A protein surface that mixes exposed hydrophobic side chains with charged ones asks a binder to cover the first kind without stranding the second. The helical site on this YlxR family protein from Cyanophyceae posed that problem for a nanobody. All structures and outcomes here were predicted by computation, and none was tested in the laboratory.

Target sequence: MKPQHRRCLSCRKVAPKNEFWRIVRVYPSRQIQLDQGMGRSAYLCPQASCLQAARQKNRLGRALKAPVPDAVYEQLLARLVHSV

Starting nanobody: DVQLVESGGGLVQAGGSLRVSCAASGRTSSLHYMGWFRQAPGKEREFVAAIHLLLDITYYADSVKGRFTISRDSAKNTVYLQMNSLKPEDTAVYYCAATREVGPGVHLNQELYAYWGQGTQVTVSS

This is the structural model for those sequences.
């Protein structure tokens, strides 16, 4: 994979990392947070379909090897609904 | 616009079970939460349960956790509330509600729900 490129966890699209949401399991606390932090990361297209697929298949939990709070999915969806 | 129609209320003995349903019709494609609120005589209306229609995340008031289960038909905009181990304290009018709002805490905030059904009476006898 090219440097600074990542792959969407749901649809597998490869693109520059700034085109994706980043979901991070922060080291060492193992808390899940968005955009910032050091630790194991997963990437999603900022699209409702990719978010829904990730939720339905527990893709974030599997990729991050940790439970992902429901609030994380709600926060990501709110970005789409409240952005213009 | 959105119309909500509840069904399934009635009289049941304590310890019994009841299932109520809520069908949504109209412009439902941008609804985010559907849920249930209840109001007992002389009390404020309170949150019971909700489900996110895209994410299928479920939420429950502490007073009903483990006894009530909210679900939906994935092909329809119909939401079900299975109420088990009913207590006299569960006696209330149960209202279906829906909202286009999304975000943390929205599911339990009745002021953010724009659409309401007429309510269905649930009575639990001791």
């Amino acid at each position: 994979m090219k440097p600074q490129h990542r792959r969407c966890l749901s649809c597998r699209k490869v693109a520059p990392k700034n085109e994706f949401w980043r979901i991070v399991r922060v080291y060492p606390s193992r808390q899940i947070q968005l955009d910032q932090g050091m630790g194991r990361s997963a990437y999603l297209c900022p699209q409702a379909s990719c978010l829904q697929a990730a939720r339905q298949k527990n893709r974030l939990g599997r990729a991050l090897k940790a439970p992902v709070p429901d609030a994380v999915y709600e926060q990501l969806l709110a970005r789409l609904v409240h952005s213009v | 616009d959105v119309q909500l129609v509840e069904s399934g209320g009635g009289l049941v003995q304590a310890g019994g079970s009841l299932r109520v349903s809520c069908a949504a019709s109209g412009r439902t494609s941008s609804l985010h939460y559907m849920g249930w609120f209840r109001q007992a005589p002389g009390k404020e209306r309170e949150f019971v349960a909700a489900i996110h229609l895209l994410l299928d995340i479920t939420y429950y008031a502490d007073s009903v956790k483990g006894r009530f289960t909210i679900s939906r038909d994935s092909a329809k905009n119909t939401v079900y509330l299975q109420m088990n181990s009913l207590k006299p304290e569960d006696t209330a009018v149960y209202y279906c509600a829906a909202t286009r709002e999304v975000g943390p805490g929205v599911h339990l905030n009745q002021e953010l729900y724009a659409y309401w059904g007429q309510g269905t009476q649930v009575t639990v006898s001791s």

Each variant made one change to the working design, the best nanobody up to that point. D56K reversed the charge of Asp56 in CDR2, which only grazed the target's Arg55. The variant ranked better and became the working design. Lys56 lay loosely against the target's Gln52 and Arg55, while the binder's Leu55 gained packing on target Glu74 and its His52 eased away from target Leu77. These light contacts did not explain the gain, especially with a lysine next to an arginine.

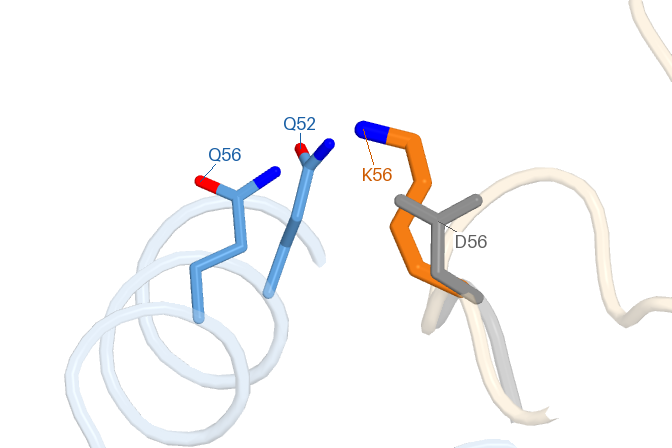
D56K near the target's Gln52 and Gln56, with the old side chain in gray, the new one in orange and target residues in blue. These views use one predicted model apiece and draw its polar contacts as dashes; the text counts only contacts that most of the models share.

G103H added a side chain in CDR3, where Gly103 had brushed the target's Glu74. Computed binding went down sharply. The nanobody could no longer be placed reliably on the target, which left no contacts to interpret. The polar ring may have suited this part of the loop poorly.

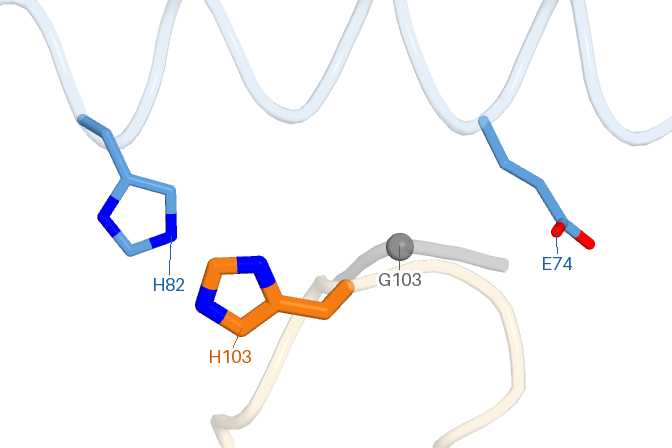
G103H with the target's Glu74 and His82.

L55Y replaced a CDR2 leucine nestled among the target's Leu51, Arg55, Tyr73, Glu74 and Leu77. It came out far behind in the prediction, and no dependable binding arrangement emerged. A rigid ring with a hydroxyl was probably too large or too polar for the space that leucine filled.

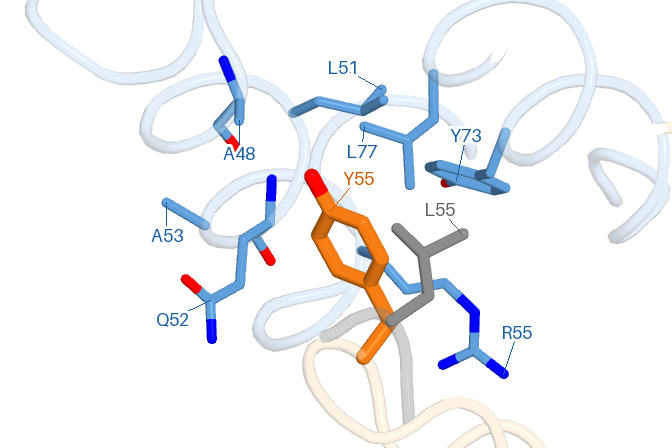
L55Y laid onto the earlier design's pose, among the target's Ala48, Leu51, Gln52, Ala53, Arg55, Tyr73 and Leu77.

In CDR3, V102T swapped a methyl for a hydroxyl on a valine that rested against the target's Leu77, Ala78 and Val81. The change was predicted to weaken binding. Thr102 kept the contacts with Ala78 and Val81, but both it and the binder's His32 lost their packing on target Leu77. Since the two side chains are similar in shape, the likely cost was polarity on a hydrophobic patch.

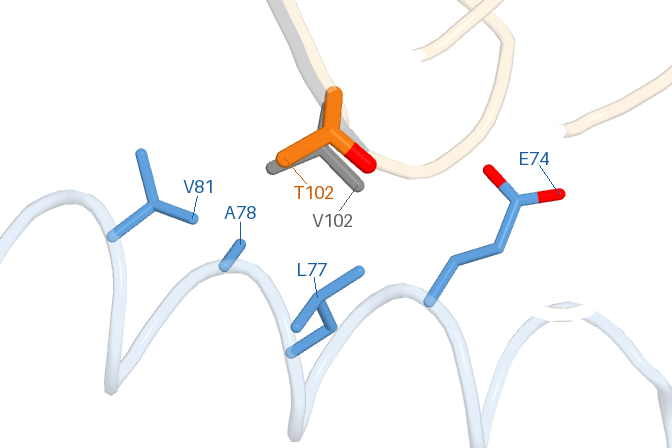
V102T with the target's Glu74, Leu77, Ala78 and Val81.

K56E put an acid in place of the lysine that skimmed the target's Gln52 and Arg55. This variant ranked worse. Glu56 made only faint contact with Arg55, and the shifts at the binder's His52 and Leu55 were undone. Both acids thus trailed lysine, perhaps because negative charge was unwelcome near a site bearing the target's Asp70 and Glu74.

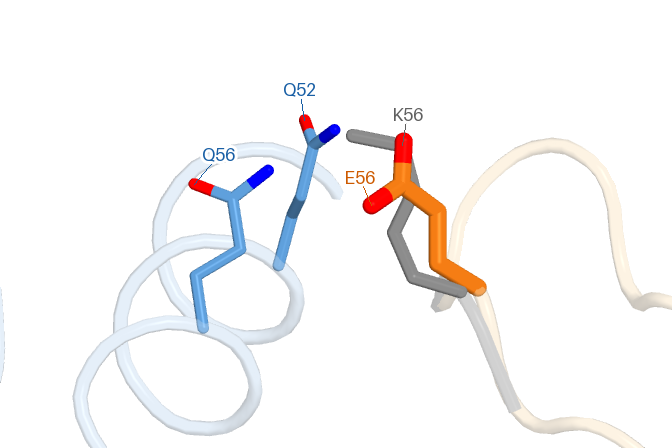
K56E near the target's Gln52 and Gln56.

P104R exchanged a CDR3 proline that lay against the target's Ala71, Glu74 and Gln75. It was predicted to impair binding severely. Arg104 scarcely reached Glu74, and although the binder's His52 regained packing on target Leu77, its Tyr33 lost a hydrogen bond to Glu74. The long, charged side chain may have disturbed the existing interactions around that glutamate without supplying a good salt bridge.

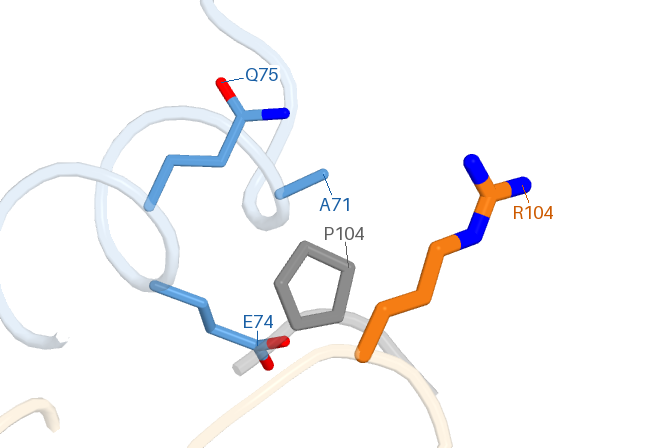
P104R with the target's Ala71, Glu74 and Gln75.

H52V placed a smaller, nonpolar residue in CDR2, where histidine had made marginal contact with the target's Leu77. Computed binding went up, and Val52 joined Lys56 in the working design. The valine touched target Glu74 and Leu77 only lightly. The binder's Leu54 traded target Leu77 for Ala48, while its His32 lost packing on Leu77 and its Leu55 on Glu74. The benefit may have come from how the loop settled, since valine added little direct contact.

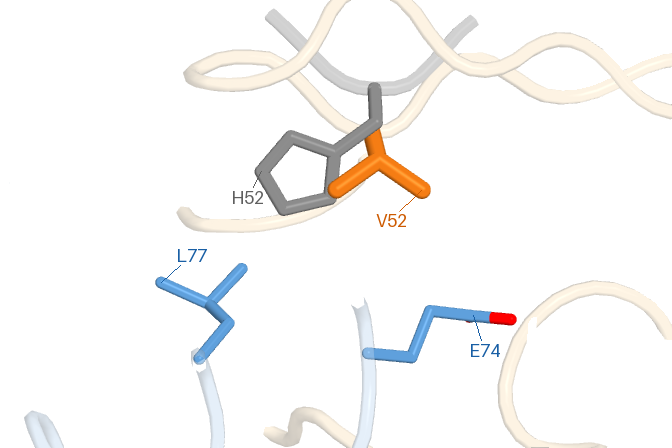
H52V beside the target's Glu74 and Leu77.

P104I introduced a branched hydrocarbon where proline still met the target's Ala71, Glu74 and Gln75. The ranking was essentially unchanged, and proline stayed. Ile104 had no lasting contact with the target. This suggested that the proline's packing was dispensable and that arginine had brought a problem of its own.

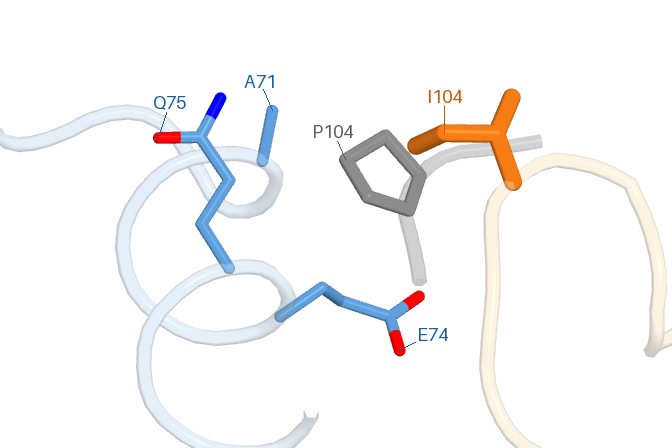
P104I with the target's Ala71, Glu74 and Gln75.

A114G removed the methyl of a CDR3 alanine that had no consistent contact with the target. The variant came out about level and was not carried forward. Glycine made no stable contact either, so the position probably mattered little to the interface.

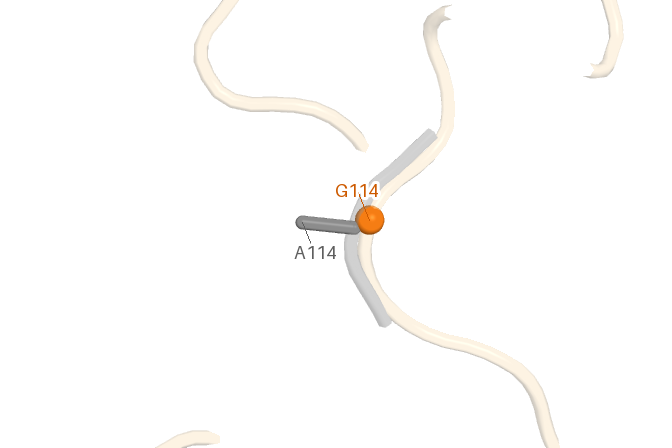
A114G, with no target residue close enough to be drawn.

V52L lengthened the valine that sat just within reach of the target's Glu74 and Leu77. It fell behind the working design in the prediction. Leu52 did pack against Leu77, but the binder's Leu55 left that residue and picked up target Gln52, and its Pro104 lost packing on Glu74. The larger side chain seemed to win its contact by displacing a more useful one.

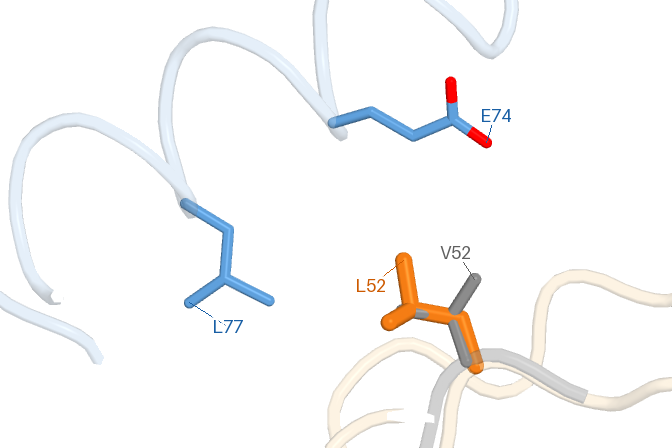
V52L beside the target's Glu74 and Leu77.

Y33F deleted the hydroxyl through which Tyr33, in CDR1, hydrogen-bonded to the target's Glu74. Computed binding dropped. Phe33 merely grazed the glutamate, and the binder's Pro104 came away from target Ala71, Glu74 and Gln75. With the ring preserved, the missing hydrogen bond was the most likely cause.

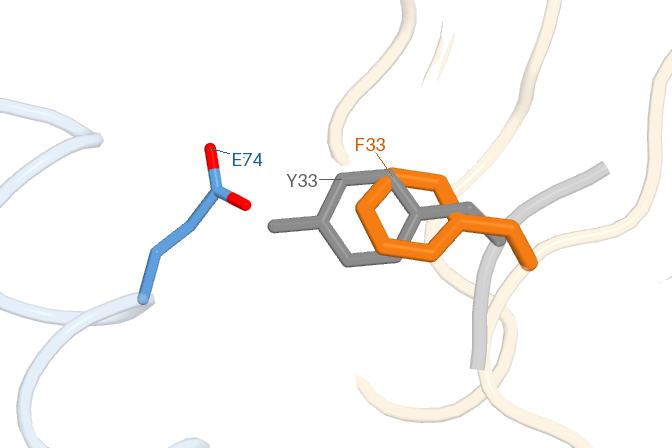
Y33F with the target's Glu74.

V52T kept the branched shape of the valine bordering the target's Glu74 and Leu77, but made one branch polar. The variant ranked far worse. Thr52 held no steady contact, and the binder's Pro104 again lost its packing on the target. The position apparently needed nonpolar character as well as the appropriate size.

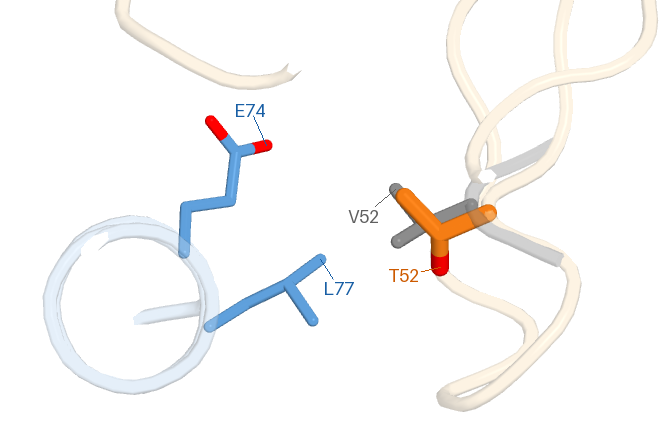
V52T beside the target's Glu74 and Leu77.

Y59H altered a CDR2 tyrosine that both hydrogen-bonded to the target's Glu74 and leaned against it. Predicted binding held roughly steady, and the working design kept tyrosine. His59 preserved the hydrogen bond without the packing, which implied that the bond was the more important contribution.

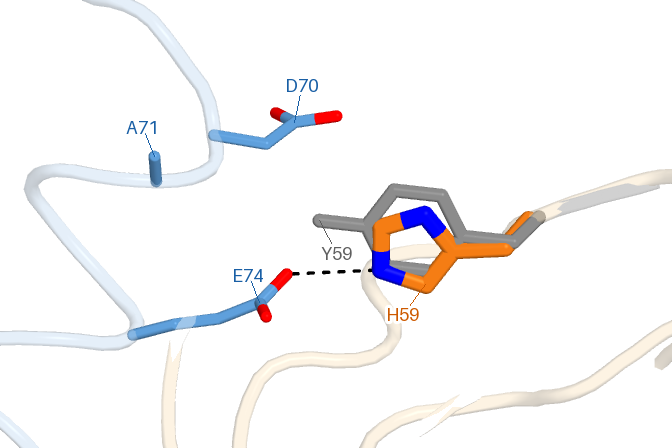
Y59H with the target's Asp70, Ala71 and Glu74.

V52A trimmed the valine near the target's Glu74 and Leu77 down to a methyl. The change was predicted to weaken binding greatly. Ala52 retained only a glancing contact with Glu74. The binder's Leu54 moved from target Ala48 back to Leu77, and its Leu55 gained packing on Glu74 as its Tyr59 lost it. Taken with histidine, leucine and threonine, this suggested that valine had the size and hydrophobicity to support the surrounding loop.

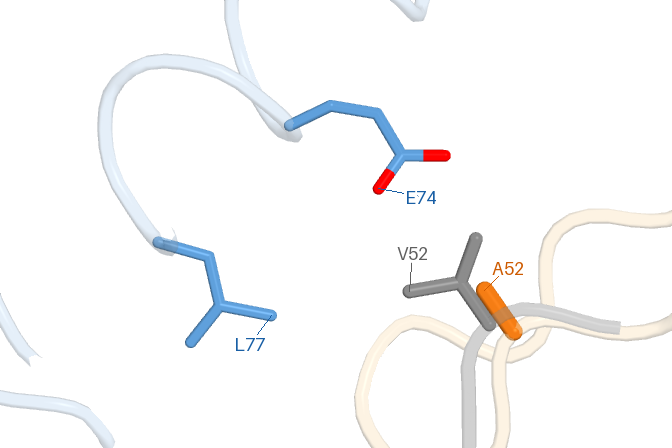
V52A beside the target's Glu74 and Leu77.

G103I put a bulky aliphatic residue at the CDR3 glycine that lightly touched the target's Glu74. It came out ahead in the prediction and was carried forward with Val52 and Lys56. Ile103 had no persistent target contact, and the binder's Pro104 gave up its packing on target Ala71, Glu74 and Gln75, so contacts did not account for the gain. A beta-branched residue may have restrained the loop in a useful shape that neither glycine nor histidine favored.

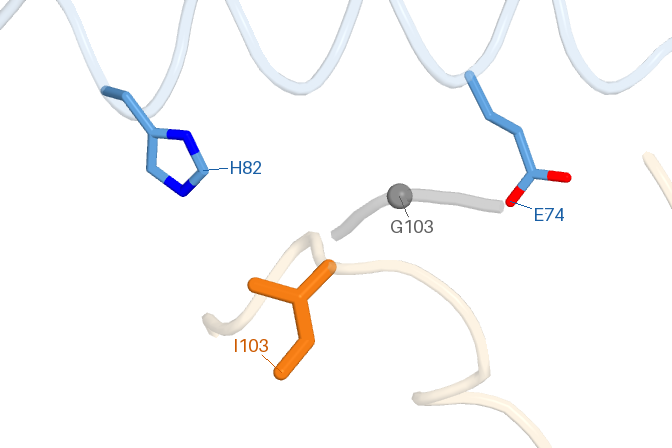
G103I with the target's Glu74 and His82.

L54T substituted a shorter, polar side chain for the CDR2 leucine lying against the target's Ala48 and Gln52. Computed binding fell steeply, and leucine was retained. Thr54 only skimmed target Gln52 and Leu77, probably lacking the reach and nonpolar surface to cover this part of the site.

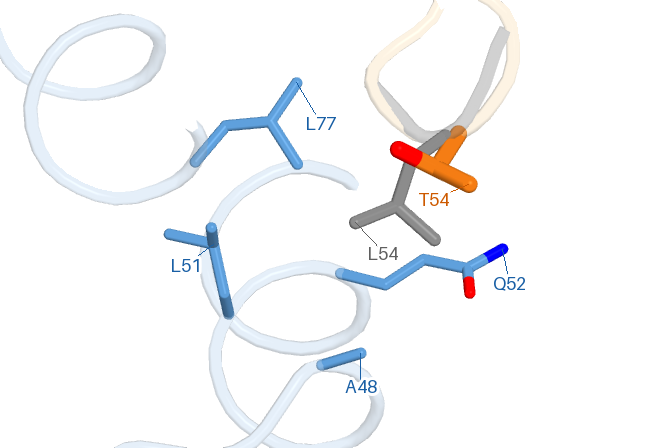
L54T with the target's Ala48, Leu51, Gln52 and Leu77.

The best design overall combined H52V, D56K and G103I. It ranked far better than the starting nanobody, and its interface was predicted with confidence.

Final nanobody: DVQLVESGGGLVQAGGSLRVSCAASGRTSSLHYMGWFRQAPGKEREFVAAIVLLLKITYYADSVKGRFTISRDSAKNTVYLQMNSLKPEDTAVYYCAATREVIPGVHLNQELYAYWGQGTQVTVSS

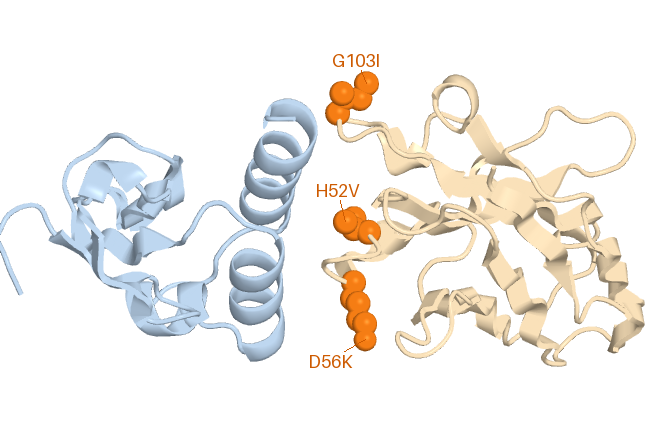
The whole final complex, with the target in pale blue, the binder in pale orange and the side chains that differ from the start as orange spheres.

Against this target, the predictions favored aliphatic packing together with hydrogen bonds to one glutamate. The binder's Leu55 sat among target Leu51, Arg55, Tyr73 and Leu77, with a backbone hydrogen bond to Arg55. Its Leu54 covered target Ala48 and Gln52, and its Val102 covered target Leu77, Ala78 and Val81. The binder's Ile57 met target Arg55 and Asp70, and its His32 met target Val81, though neither was varied. The target's Glu74 took hydrogen bonds from binder positions 33 and 59, with tyrosine preferred over phenylalanine at the former and tyrosine or histidine serving at the latter.

The predicted gains came at binder positions with little direct contact: valine at 52, lysine rather than an acid at 56, and isoleucine at 103. The predictions disfavored threonine at binder positions 52, 54 and 102, a larger or smaller residue than valine at 52, tyrosine at 55, histidine at 103 and arginine at 104.